Replacements in a minibinder against an XRE family transcriptional regulator

The target was an XRE family transcriptional regulator from Alphaproteobacteria.

Target sequence: MSETRIHPETGQELRRDTRPQTVCVGSLSRVVEVPGWYPEGDGDAIHSGEDLRAYNEAFKELREAYAARIKTVRKKLGLTQEEAGVIIGGGKRAFQKYESGRTPPSDAAVGLIEILARHPEEVATLRSFRMTAPKAIAQDTRHEGSALPVGKRIKRGVRNAAA

Starting binder sequence: MRLIARLLLLRIKRRADLYFRFLQRRLGSRDARAIRLIFDDEDELQVVINEKKPPSEELEARAAELVREIEYIRKKLGREEEEQ

Binding was never measured, and every structure and effect described here came from computational prediction.

1. After Ile38Thr, the binder showed a large predicted loss in affinity relative to the parent (the best design so far, here the starting sequence). Ile38, on the binder's first strand, had rested against target Pro8 and Glu9, whereas the candidate could not be placed reliably on the target. Threonine is smaller and more polar, and probably made a poor substitute for that hydrophobic contact.

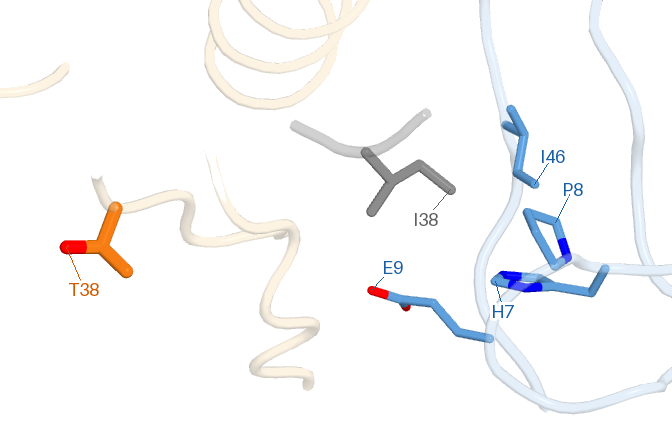
Ile38Thr laid onto the parent's pose near target Pro8, Glu9 and Ile46, with the old side chain gray, the new one orange and target residues blue. Here and below, any dashes link polar atoms that lie close in one sampled model; the text counts only contacts that most of the models share.

2. In predicted binding, the Asp40Glu candidate was impaired. Both acids formed a salt bridge from this binder loop to target Arg5. Binder Gln46, however, left target Ser48 and hydrogen-bonded to Arg5 instead. The longer acid added no contact of its own, but these changes did not clearly explain the loss.

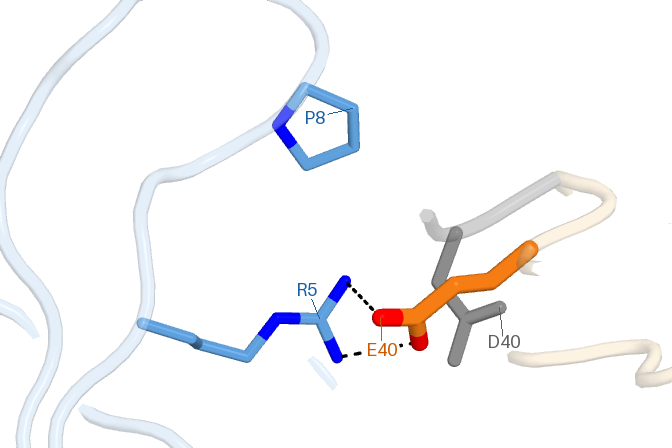
Asp40Glu with target Arg5 and Pro8.

3. When Val67Leu was introduced into the parent, predicted binding declined. Val67, on the binder's second helix, had lain against target Gly49; with leucine, the placement of the binder became uncertain. Glycine lets a neighbouring helix approach closely, so there may have been too little room for a longer side chain.

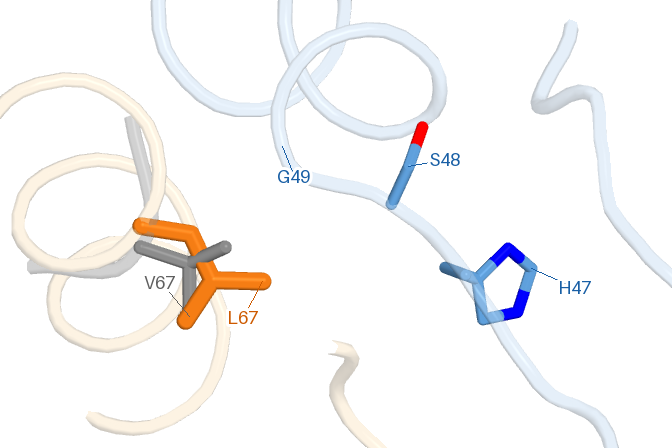
Val67Leu with target His47, Ser48 and Gly49.

4. With Arg33Leu, the modelled association seemed to deteriorate sharply, and no dependable complex emerged. Arg33 lay in a binder loop and had made no persistent contact with the target, so the contacts offered no explanation. An indirect effect on the binder's fold or overall charge was possible.

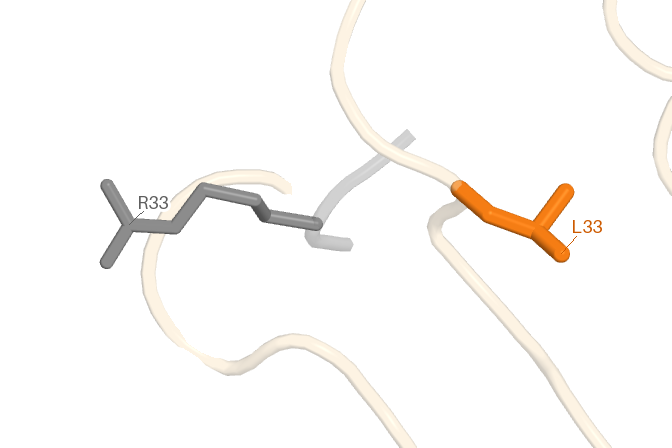
Arg33Leu laid onto the parent's pose, with no target residue near enough to be drawn.

5. After Val48Glu, predicted affinity fell far below the parent's. Val48, on the binder's second strand, had pressed against target Asp44, and its neighbours on either side hydrogen-bonded to the target's backbone. The candidate had no well-defined binding position. Glutamate would have brought a negative charge beside Asp44 and removed a branched residue well suited to a strand, and either change could have hurt.

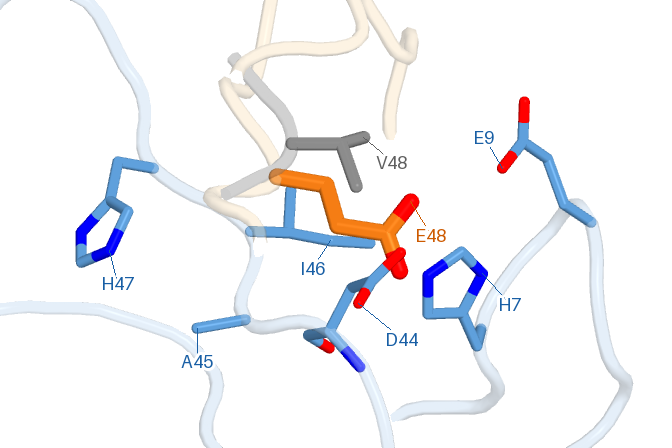
Val48Glu laid onto the parent's pose near target His7, Glu9, Asp44 and Ile46.

6. The Glu60Ile candidate was improved in predicted binding. Both residues contacted target Tyr55 from the binder's second helix, and binder Glu57 now touched that tyrosine too. A hydrophobic side chain probably suited the aromatic ring better than a carboxylate, which is costly to shield from water. This candidate became the parent.

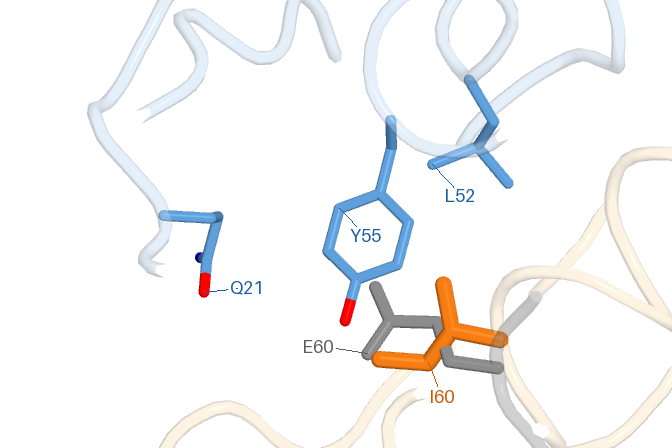
Glu60Ile with target Gln21, Leu52 and Tyr55.

7. When Glu58Asp was introduced, computed binding weakened. The shorter acid still met target Phe59 from the second helix, but binder Lys52 no longer lay against target Asp42. Aspartate favors helices less than glutamate and offers less nonpolar surface to a ring, which may have accounted for the decline. Glu58 was retained.

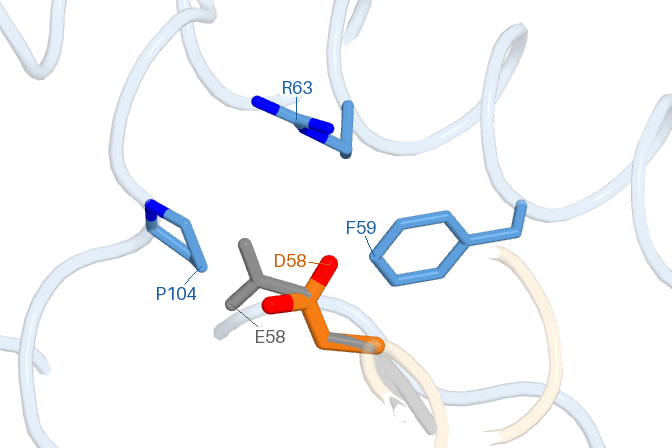
Glu58Asp with target Phe59, Arg63 and Pro104.

8. With Ile49Leu, the predicted association seemed to hold. Leucine preserved both the backbone hydrogen bond from the second strand to target Ala45 and the contact with target His47. Elsewhere, binder Ile38 lost touch with target Glu9, and binder Ala64 with target Asn56, at no evident cost. Either isomer apparently served here, and the parent kept Ile49.

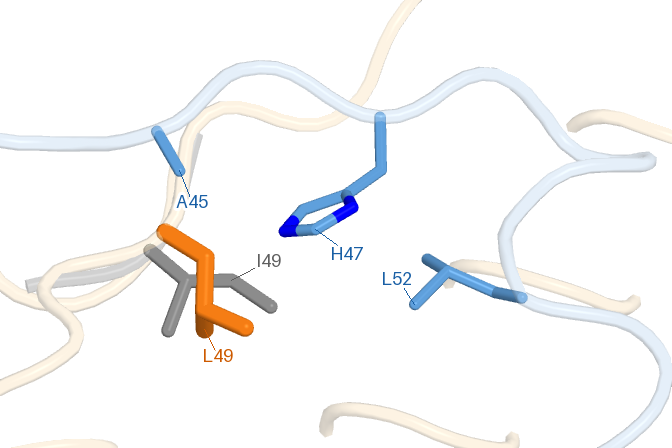
Ile49Leu with target Ala45, His47 and Leu52.

9. After Arg68Leu, the binder showed a predicted gain in affinity. Arg68, on the second helix, had contacted target Gly49 and Arg53, placing two positive charges close together. Leucine kept these contacts without the charge, so relief of repulsion was the likely benefit. The gain came even though binder Glu71 now lay near the similarly charged target Glu50 and binder Ile38 lost contact with target Glu9. Leu68 joined Ile60 in the new parent.

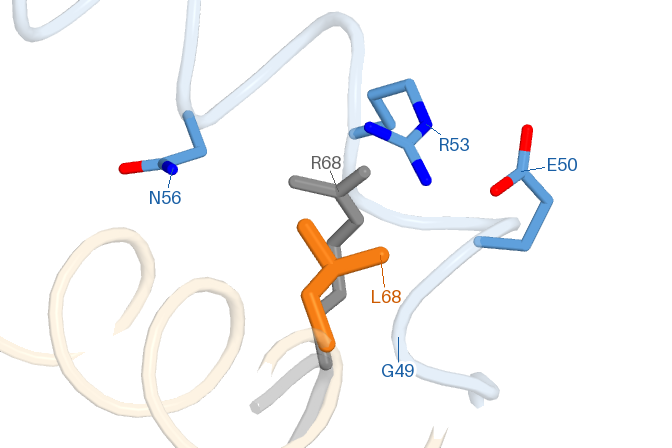
Arg68Leu with target Gly49, Glu50, Arg53 and Asn56.

10. In modelled binding, the Glu57Tyr candidate was essentially unchanged. From the second helix, Glu57 had touched target Val23, Tyr55 and Phe59 and hydrogen-bonded to the backbone of Cys24. Tyrosine lay across target Thr22, Val23, Cys24 and Phe59, but gave up the hydrogen bond and the Tyr55 contact. The gains and losses appeared to cancel, and Glu57 stayed.

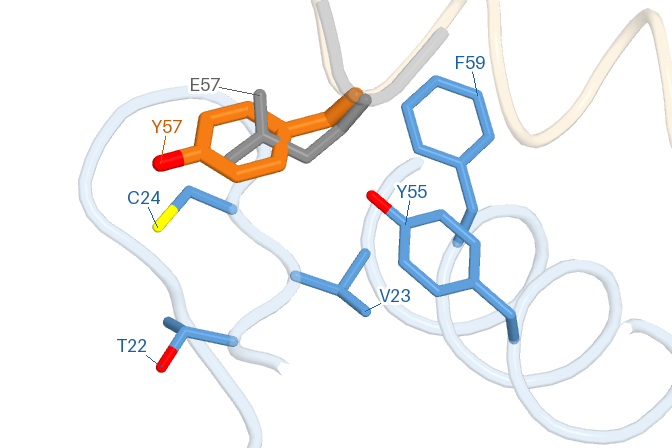
Glu57Tyr with target Thr22, Val23, Cys24, Tyr55 and Phe59, with the parent laid onto the candidate's pose.

11. When Leu68Tyr was introduced, predicted binding held steady. Tyrosine maintained the contacts with target Gly49 and Arg53 and also reached Glu50, while binder Glu71 was no longer close to that acid's charge. The parity of two rather different uncharged residues supported the inference that losing arginine's charge had mattered more than the shape of its successor. Leu68 was retained.

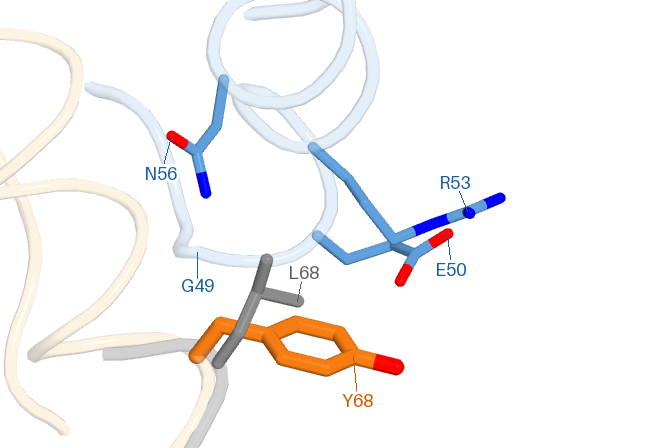
Leu68Tyr with target Gly49, Glu50, Arg53 and Asn56.

12. With Val47Ala, the computed association seemed to deteriorate greatly. Val47 had joined the binder's second strand to target His47 by backbone hydrogen bonding while its side chain met target Leu52. No reliable arrangement was found for the candidate. Alanine has the same backbone groups, so the likely causes were its shorter hydrophobic reach and its weaker preference for strands.

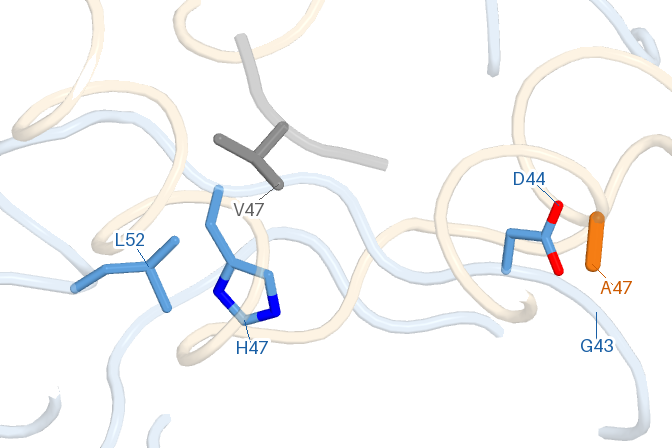
Val47Ala laid onto the parent's pose near target Asp44, His47 and Leu52.

13. After Val67Ala, the binder showed predicted parity with the parent. Alanine only grazed target Gly49, where valine had made fuller contact, and binder Ile38 slipped away from target Pro8. Together with the leucine result, this suggested that position 67 tolerated a loss of bulk more readily than an increase. The parent kept Val67.

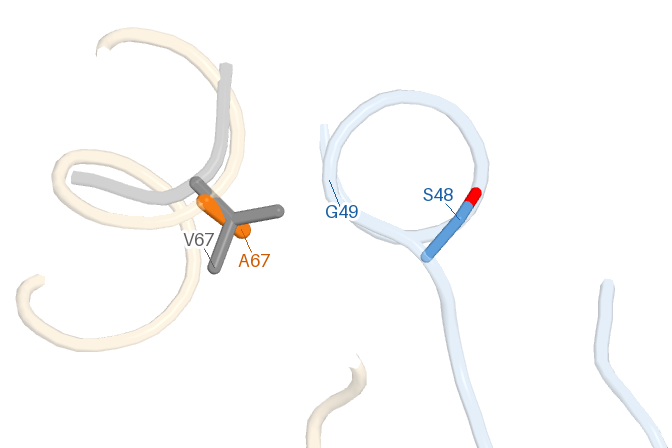
Val67Ala with target Ser48 and Gly49.

14. The Val48Ala candidate was severely impaired in predicted binding. Valine had contacted target Asp44, whereas alanine left the binder without a trustworthy placement. Because alanine is neutral, charge repulsion could not explain both replacements at this position. The common factor was the loss of valine, whose branched, nonpolar side chain probably filled space at the interface and supported the strand.

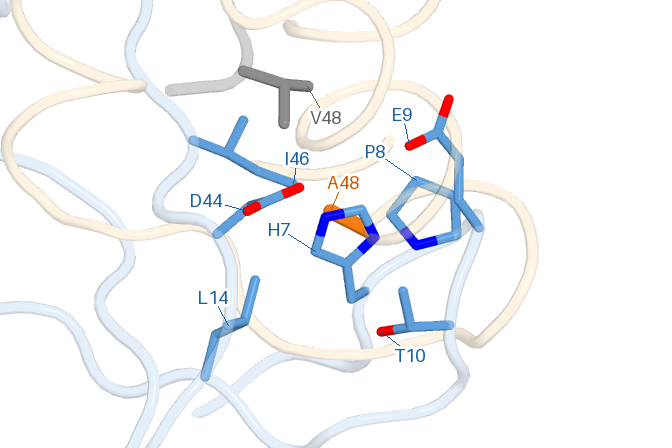
Val48Ala laid onto the parent's pose near target His7, Pro8, Asp44 and Ile46.

15. When Glu71His was introduced, modelled binding declined. Glu71, on the second helix, had touched target Gly49 and hydrogen-bonded to the backbone of Gly49 and Glu50; histidine made no lasting contact. Binder Gln46 also exchanged its hydrogen bond to target Ser48 for one to Arg5. A carboxylate suits the free backbone NH groups at the start of a helix, and that benefit apparently outweighed the nearby charge of target Glu50.

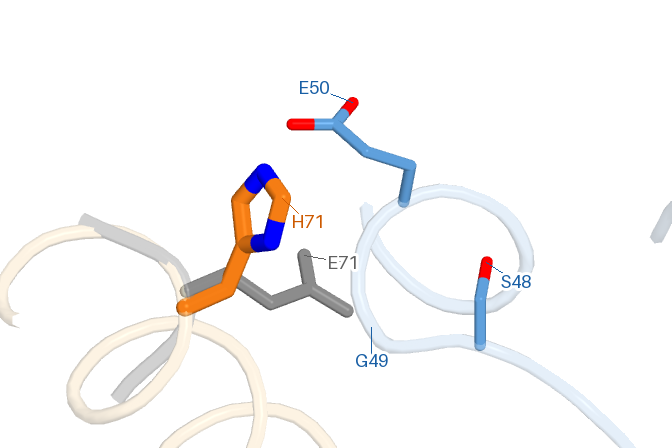
Glu71His with target Ser48, Gly49 and Glu50.

16. With Ile38Tyr, the predicted association seemed to weaken. Tyrosine touched target Pro8, as isoleucine had, but the distant binder Glu71 lost its side-chain packing against target Gly49 and its hydrogen bond to Glu50. The larger ring may have shifted the binder slightly. Since threonine had also fared worse, the site appeared to prefer a medium-sized aliphatic residue.

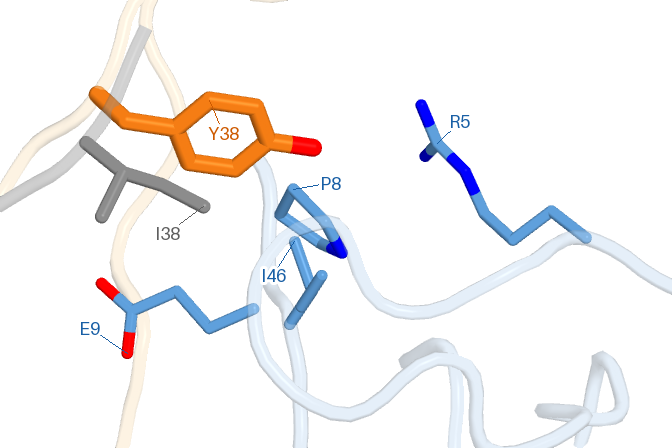
Ile38Tyr with target Arg5, Pro8, Glu9 and Ile46.

17. After Gln46Leu, expected affinity stayed about level with the parent's. On the second strand, leucine kept contact with target Ile46 and Ser48, but lost glutamine's contact with His47 and its hydrogen bond to the Ser48 backbone. Binder Asp40 regained a salt bridge to target Arg5, and binder Val48 reached target Ile46. Binder Glu71 moved away from the charge of target Glu50 and lost the same contacts as in the previous candidate, so those losses alone need not have been harmful. The changes seemed to balance, and Gln46 stayed.

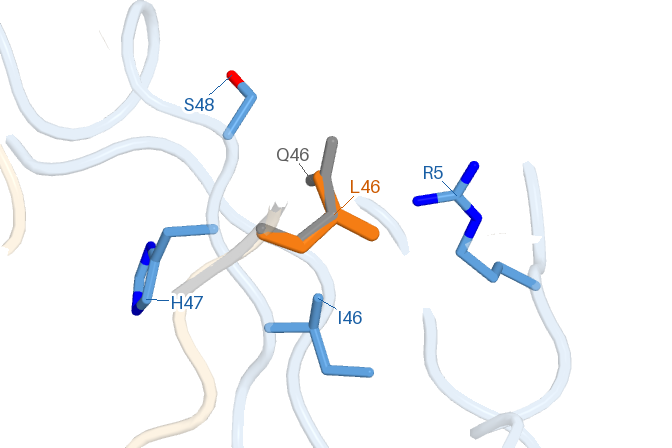
Gln46Leu with target Arg5, Ile46, His47 and Ser48.

18. In predicted binding, the Leu45Met candidate was improved. Neither residue made sustained contact with the target from this loop, just before the second strand. Binder Gln46 turned from target Ser48 to hydrogen-bond with Arg5, and binder Ile38 lost contact with target Pro8. Similar Gln46 shifts had accompanied the poorer Asp40Glu and Glu71His candidates, so the contacts did not explain the gain. The flexible methionine may have acted through the binder's own conformation, and it was carried forward.

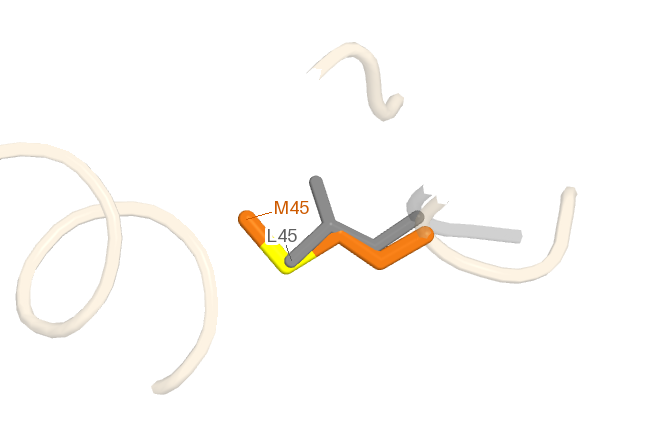
Leu45Met, with no target residue near enough to be drawn.

The best design overall carried Leu45Met+Glu60Ile+Arg68Leu. It was predicted to bind far better than the starting design, and its interface was modelled with confidence.

Final binder sequence: MRLIARLLLLRIKRRADLYFRFLQRRLGSRDARAIRLIFDDEDEMQVVINEKKPPSEELIARAAELVLEIEYIRKKLGREEEEQ

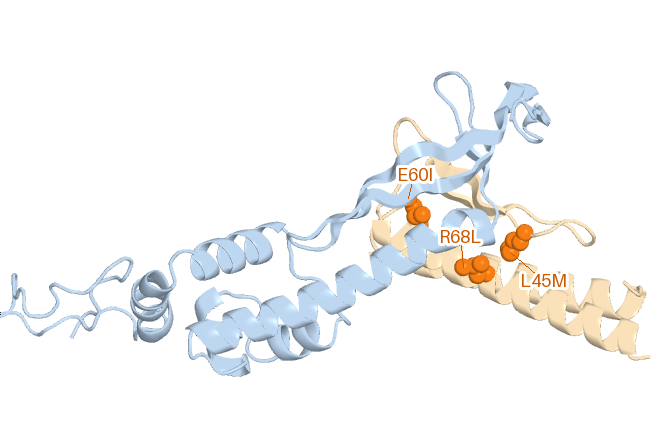
The whole final complex, with the target pale blue, the binder pale orange and the side chains that differ from the start shown as orange spheres.

For this target, the predictions favored a binder strand paired with the backbone of target Ala45 and His47. That strand needed branched, nonpolar side chains: valine at binder positions 47 and 48, facing target Leu52 and Asp44, and isoleucine or leucine at 49. On the neighbouring strand, position 38 did best with isoleucine, which finally lay against target Ile46. Salt bridges from binder Arg36 to target Glu9 and Asp44, and from binder Lys52 to target Asp42, were present at both start and finish, although neither residue was replaced.

Along the binder's second helix, the predictions favored a hydrophobic residue at 60 against target Tyr55, an uncharged one at 68 beside target Arg53, and a small one at 67 over target Gly49. Glutamate was preferred at 58, against target Phe59, and at 71, where it hydrogen-bonded to the Gly49 backbone. Binder positions 46 and 57 each accepted a less polar alternative without gain.

The changes to avoid, by these predictions, were shrinking binder Val47 or Val48, putting an acid at 48, enlarging Val67, moving Ile38 to threonine or tyrosine, lengthening Asp40, and placing a positive charge next to target Arg53. Binder loop positions without direct contacts also mattered, with arginine favored over leucine at 33 and methionine over leucine at 45.